The target is the periplasmic component of an ABC-type molybdate transport system from Candidatus Regiella insecticola. The site is a patch of β-strand bordered by loops and helical segments, where valine and glycine residues lie beside acidic side chains. The binder is a 117-residue nanobody (VHH). All structures and binding effects described here are computed, and none has been measured.

Target sequence: MFSMKGKGMKYPWAKWILGIALAYAWGVPAIAEGKITVFAAVSLTNALKDISKQYQMETQIEVVVLYDSSFKLAKKIAEEETLADLFISADQQSMDYLAEKESIIAASRYTLLSNELVLVAPIDNNIYNVAIDKQTNWKNLLDGGLLALGDFDHVPAGIYAKQALEYWEAWPMLEQKIVRTNNVRATLALVELAKVPLGIVYGSDAITTDRVRVVGVFPDQSHKPIEYPMAIINGHDNPNVNAFYAYLKSPTASTIFKNNGFSVVKK

Starting binder sequence: QLQLVESGGGLVQAGGSLRLSCTASGSAYLLGWFRQGPGKEREFVAYIIWKYGLTYYADSVKGRFTISRDNAKNTLYLQMNSLKSEDTAVYYCAAALNSTPERWDVWGKGTRVTVSS

Residues are numbered sequentially along each chain, not by an antibody scheme. In the starting model, binder Ile49, Tyr52 and Leu54 cover the target strand from Val214 to Val217. Binder Tyr29, Lys51 and Tyr52 make polar contacts with target Glu116, while binder Thr55, Tyr56 and Ser99 hydrogen-bond to target Asn129, Val130 and Asp220, respectively. Each step makes one change to the parent, meaning the best design up to that point, and is compared with it.

## Step 1: I49M

The binder with I49M is predicted to be a far weaker hit than the parent. Binder Ile49 rests against target Val217, whereas the methionine variant cannot be placed on the target with confidence. A compact, β-branched side chain may suit this spot better than a longer, flexible one, although there are no reliable new contacts to confirm this. Ile49 is retained.

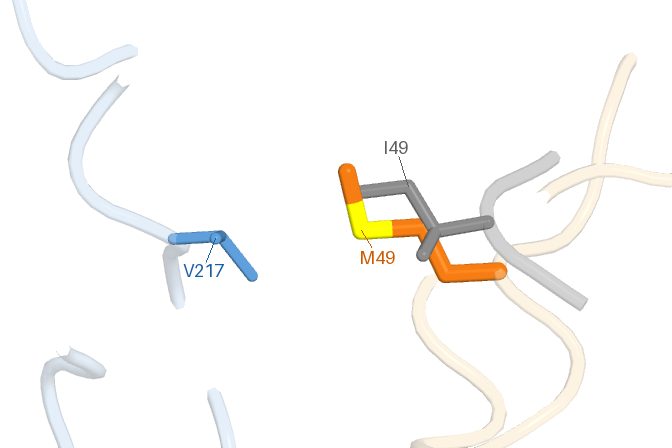
Close-up of I49M beside target Val217, with the old side chain in gray, the new one in orange and the target in blue. These views use one predicted model apiece and draw its polar contacts as dashes; some don't hold up in repeat predictions, and the text doesn't count them.

## Step 2: Y52D

Per the model, binding after Y52D moves sharply downward relative to the parent. Binder Tyr52 hydrogen-bonds to target Glu116 and lies against that residue, Val118, Gly203, Val214 and Val217. The aspartate variant has no well-defined binding mode. It probably suffers both from losing the ring that covers the valines and from bringing a negative charge near Glu116. The change is discarded.

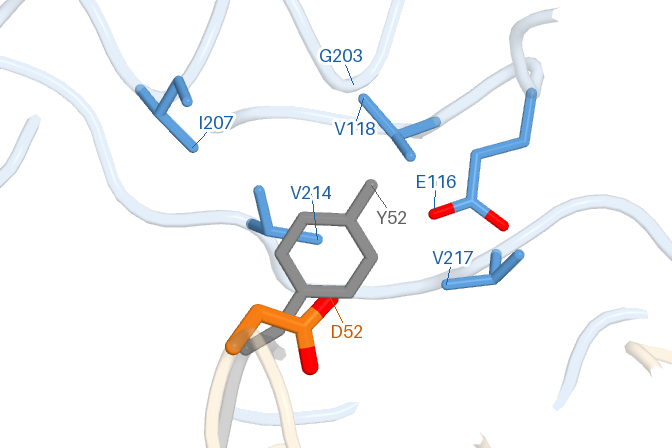
Y52D superimposed on the parent's pose, with target Glu116, Val118, Gly203, Ile207, Val214 and Val217.

## Step 3: L54R

For L54R, the model expects binding to fall steeply. Binder Leu54 sits against target Asn129, Val215 and Gly216, and no dependable complex emerges with arginine in its place. A long, charged side chain is plausibly hard to accommodate against this uncharged stretch. The parent keeps Leu54.

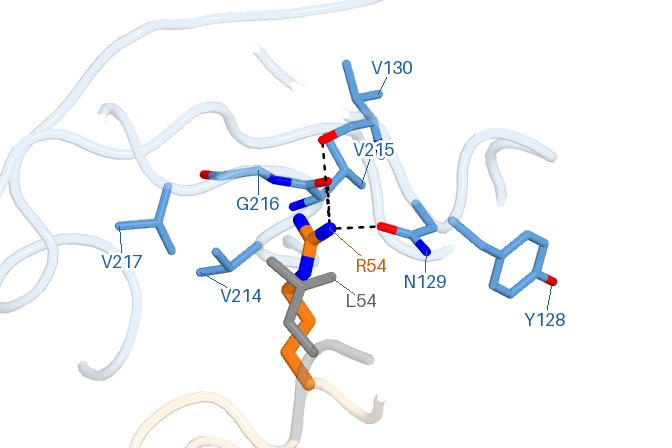
L54R with target Tyr128 to Val130 and Val214 to Val217.

## Step 4: L54V

After L54V, the binder is predicted to hold the target about as tightly as the parent does. Valine keeps leucine's contact with target Val215 and exchanges Asn129 and Gly216 for Val214. Elsewhere, binder Tyr52 reaches target Ile207, while binder Lys51 loses its salt bridge to target Glu116. A smaller aliphatic residue appears to be tolerated, but it brings no net gain and is not carried forward.

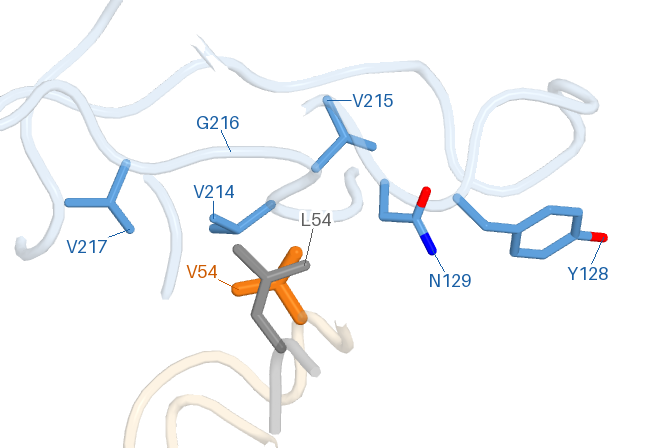
L54V with target Tyr128, Asn129 and Val214 to Val217.

## Step 5: Y29I

The next change, Y29I, leaves computed binding essentially unchanged. Binder Tyr29 touches and hydrogen-bonds to target Glu116, whereas isoleucine makes no persistent contact. The backbone bond from binder Thr55 to target Asn129 also disappears. These losses may be offset in another binder loop, where the Ser99 backbone bonds to target Asp220, and Thr100 and Pro101 meet target Gln221 and Pro219. The parent stays as it is.

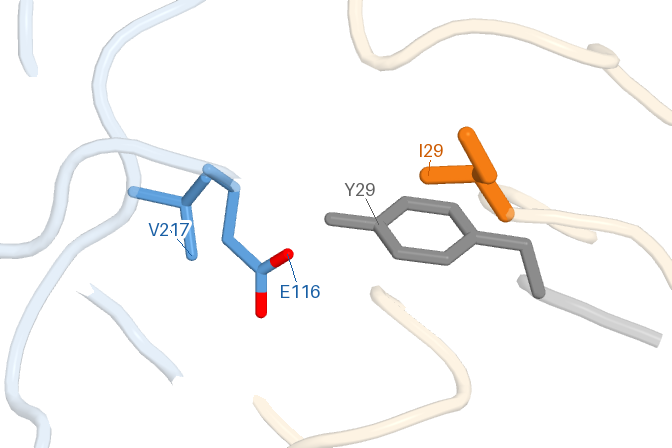
Y29I with target Glu116 and Val217.

## Step 6: Y29R

Y29R improves predicted binding. In place of tyrosine's hydrogen bond and packing with target Glu116, arginine forms salt bridges to both Glu116 and Asp220. The backbone of binder Ser99 also gains a hydrogen bond to target Asp220. That bond appeared with isoleucine too, without net benefit, so a positive charge between the two acids is the likelier source of the gain. This variant becomes the parent.

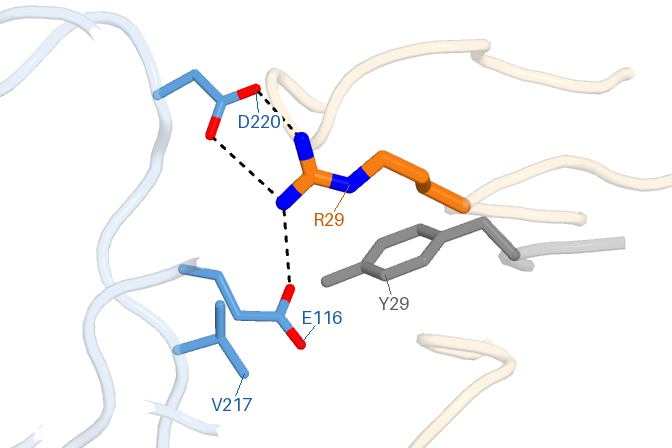
Y29R with target Glu116, Val217 and Asp220.

## Step 7: Y52N

The binder with Y52N is modelled as a much weaker hit than the parent. Tyrosine supplies a hydrogen bond to target Glu116 and covers Val118, Val214 and Val217, but with asparagine the binder's placement becomes uncertain. Because asparagine is neutral, charge repulsion alone is unlikely to explain the sensitivity of this position. Loss of the large ring fits both substitutions. Tyr52 is retained.

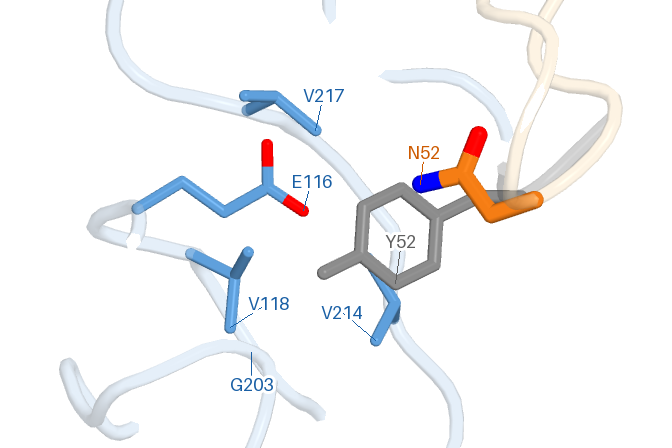
Y52N superimposed on the parent's pose, with target Glu116, Val118, Gly203, Val214 and Val217.

## Step 8: L54F

In the model, L54F moves binding far below that of the parent. The binder adopts a different pose, in which Phe54 meets target Val118, Gly203, Ile207 and Val214 instead of leucine's partners Asn129, Val215 and Gly216. The ring thus occupies part of the surface that binder Tyr52 covers in the parent. This suggests that it fits poorly in leucine's place, and that hydrophobicity alone is insufficient. The change is discarded.

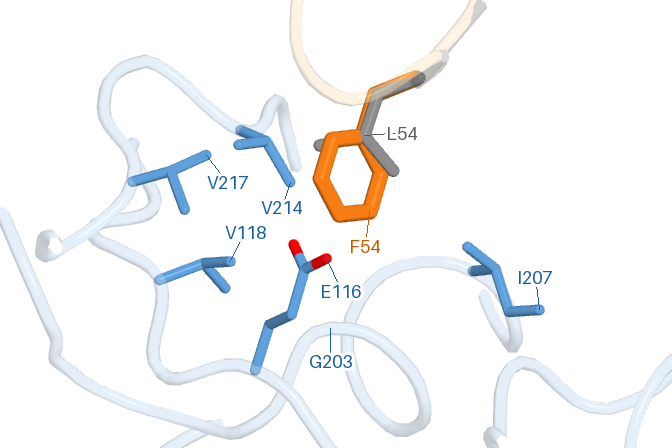
L54F with the parent superimposed on the new pose, showing target Glu116, Val118, Gly203, Ile207, Val214 and Val217.

## Step 9: T100N

For T100N, the model expects binding to rise. Binder Thr100 only grazes target Asp220 and Gln221, whereas asparagine lies against Gln221 and hydrogen-bonds to it. Neighbouring binder Ser99 trades its side-chain hydrogen bonds to target Asp220 for one between the two backbones. The amide reaches farther than threonine's hydroxyl, which may help this loop settle against the target. Asn100 joins Arg29 in the new parent.

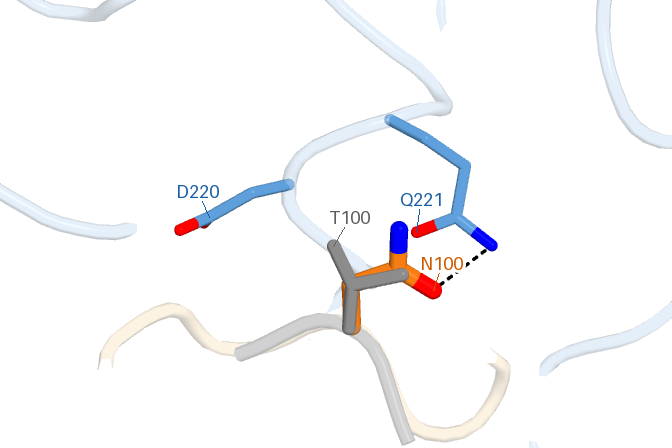
T100N with target Asp220 and Gln221.

## Step 10: S99Y

After S99Y, the binder is expected to hold the target more tightly than the parent does. In the parent, Ser99 bonds to target Asp220 only through its backbone. Tyrosine preserves both of those bonds and adds packing against target Glu116, Val217 and Asp220.

Binder Arg29 meanwhile loses its salt bridge to target Glu116 and gains a hydrogen bond to Ser263, and a hydrogen bond from binder Thr55 to target Asn129 is lost. The extra surface covered by the ring appears to outweigh these losses. The change is carried forward.

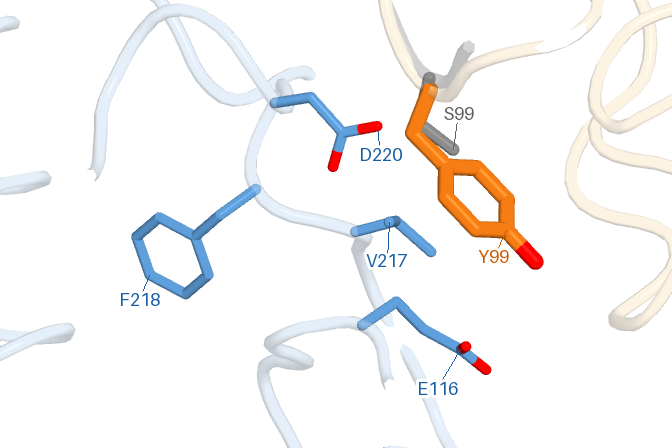
S99Y with target Glu116, Val217, Phe218 and Asp220.

## Step 11: Y52H

The next change is Y52H, which severely hurts predicted binding. The parent's contacts from Tyr52 to target Glu116 and the three valines give way to a complex that cannot be modelled reliably. Histidine is aromatic and can form hydrogen bonds, but it may be too short and polar to cover the valines while reaching the glutamate. The parent is unchanged.

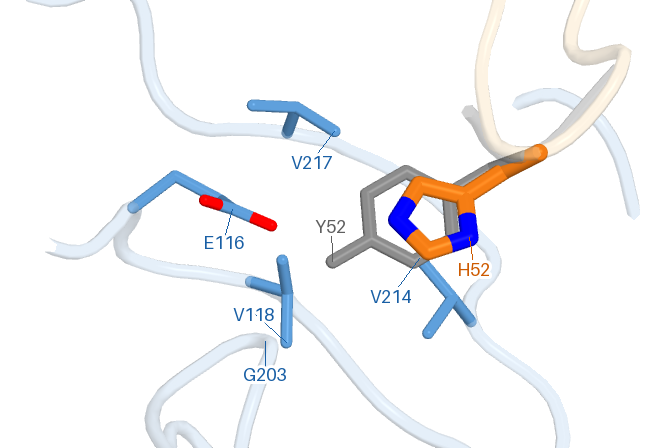
Y52H superimposed on the parent's pose, with target Glu116, Val118, Gly203, Val214 and Val217.

## Step 12: Y52T

Y52T greatly weakens computed binding and leaves the binder without a convincing position on the target. Threonine retains a hydroxyl, but holds it close to the backbone. It presumably reproduces neither tyrosine's bond to target Glu116 nor its spread over Val118, Val214 and Val217. Tyr52 stays.

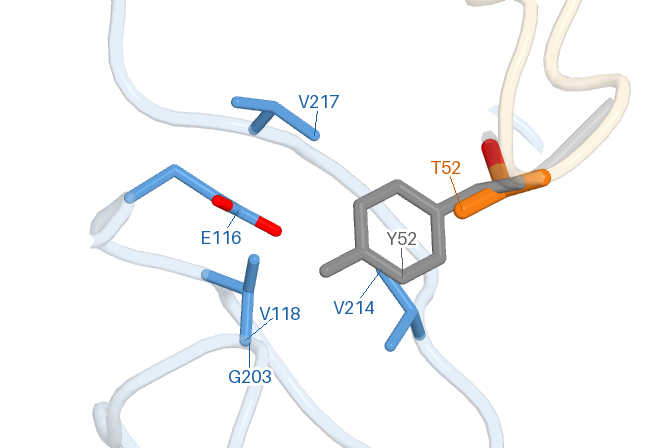
Y52T superimposed on the parent's pose, with target Glu116, Val118, Gly203, Val214 and Val217.

## Step 13: E102T

The binder with E102T is predicted to be a hit comparable to the parent. Both glutamate and threonine merely brush target Gln221, and no other contacts change. Position 102 seems too peripheral for this difference in charge and length to matter. The change is not adopted.

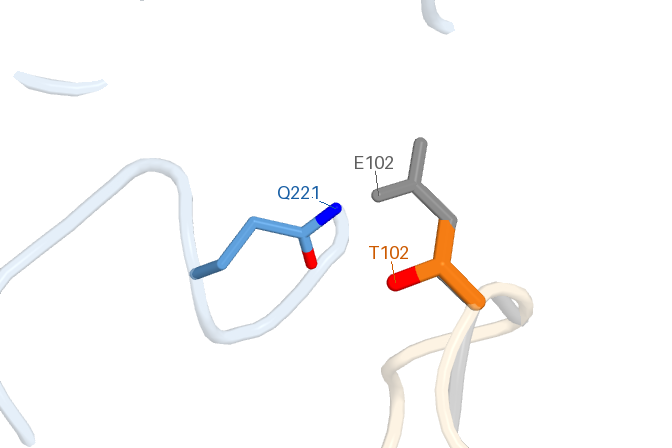
E102T with target Gln221.

## Step 14: N100D

Per the model, binding after N100D moves neither clearly up nor down. Aspartate stays against target Gln221 but lacks asparagine's hydrogen bond to it, while binder Thr55 regains a hydrogen bond to target Asn129. The two effects may cancel, or the shape shared by these side chains may matter more than the bond itself. The parent keeps Asn100.

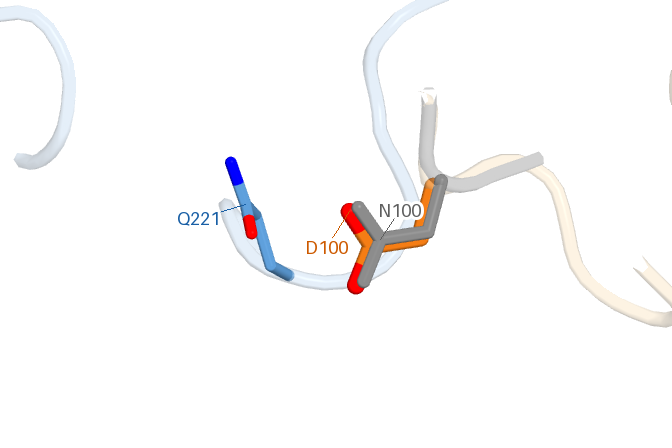
N100D with target Gln221.

## Step 15: Y52M

For Y52M, the model expects a large fall in binding and finds no trustworthy arrangement of the complex. Methionine is hydrophobic and could in principle contact the target valines, but it lacks tyrosine's flat ring and the hydroxyl that bonds to target Glu116. Together with the other substitutions here, this suggests a need for shape, reach and hydrogen bonding in combination. The change is discarded.

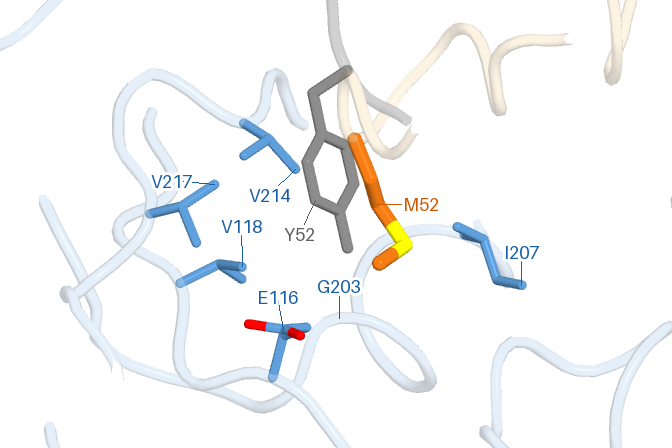
Y52M superimposed on the parent's pose, with target Glu116, Val118, Gly203, Ile207, Val214 and Val217.

## Step 16: L54H

After L54H, the modelled binder holds the target far more loosely than the parent does. The pose shifts, and histidine leaves leucine's contacts to hydrogen-bond with the backbone of target Val212 and Val214 and rest against Arg213 and Val214. Binder Tyr47 gains contacts with target Asn129, as does binder Lys51 with target Gly261.

However, binder Arg29 loses its bond to target Ser263, and binder Ile49 and Tyr52 lose their packing against target Val217 and Glu116, respectively. The new hydrogen bonds apparently do not repay the disturbance to the central contacts. Leu54 is retained.

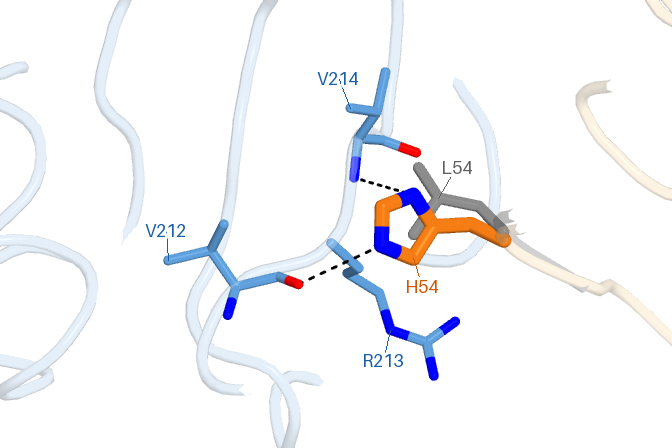
L54H with the parent superimposed on the new pose, showing target Val212, Arg213 and Val214.

## Final design and preferences of the site

The best design carries Y29R, S99Y and T100N. It is predicted to bind far better than the starting design, and its interface is modelled with confidence.

Final binder sequence: QLQLVESGGGLVQAGGSLRLSCTASGSARLLGWFRQGPGKEREFVAYIIWKYGLTYYADSVKGRFTISRDNAKNTLYLQMNSLKSEDTAVYYCAAALNYNPERWDVWGKGTRVTVSS

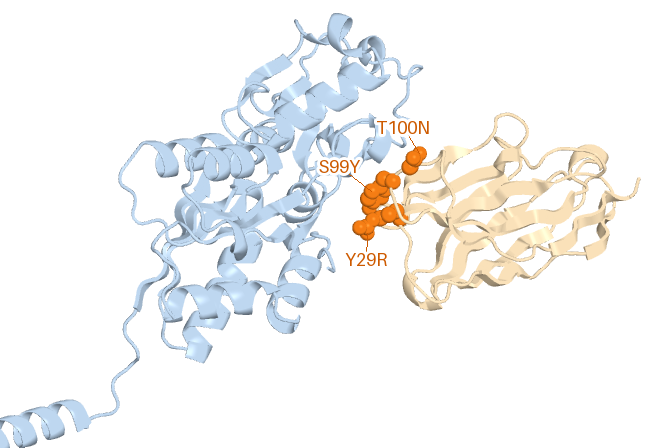
The whole final complex, with the target in pale blue, the binder in pale orange and the side chains that differ from the start as orange spheres.

The predictions favor a closely fitted hydrophobic centre over the target strand from Val214 to Val217. This calls for tyrosine at binder position 52, covering three target valines while bonding to Glu116, with isoleucine at position 49 and leucine or valine at position 54. Around this centre, binder Lys51 pairs with target Glu116, and binder Thr55 and Tyr56 hold the target loop from Asn129 to Ala131.

The predicted gains lie toward target Glu116, Asp220 and Gln221. Arginine is favored at binder position 29, where it first bridges the two acids, although in the final model it bonds to target Ser263 instead. Tyrosine at position 99 adds packing while preserving backbone bonds to target Asp220. Asparagine or aspartate at position 100 engages target Gln221, and position 102 accepts either glutamate or threonine.

The changes to avoid, according to the predictions, are at the centre of the binder's interface: methionine at position 49, smaller or more flexible replacements for Tyr52, and long charged or ring-bearing side chains at position 54.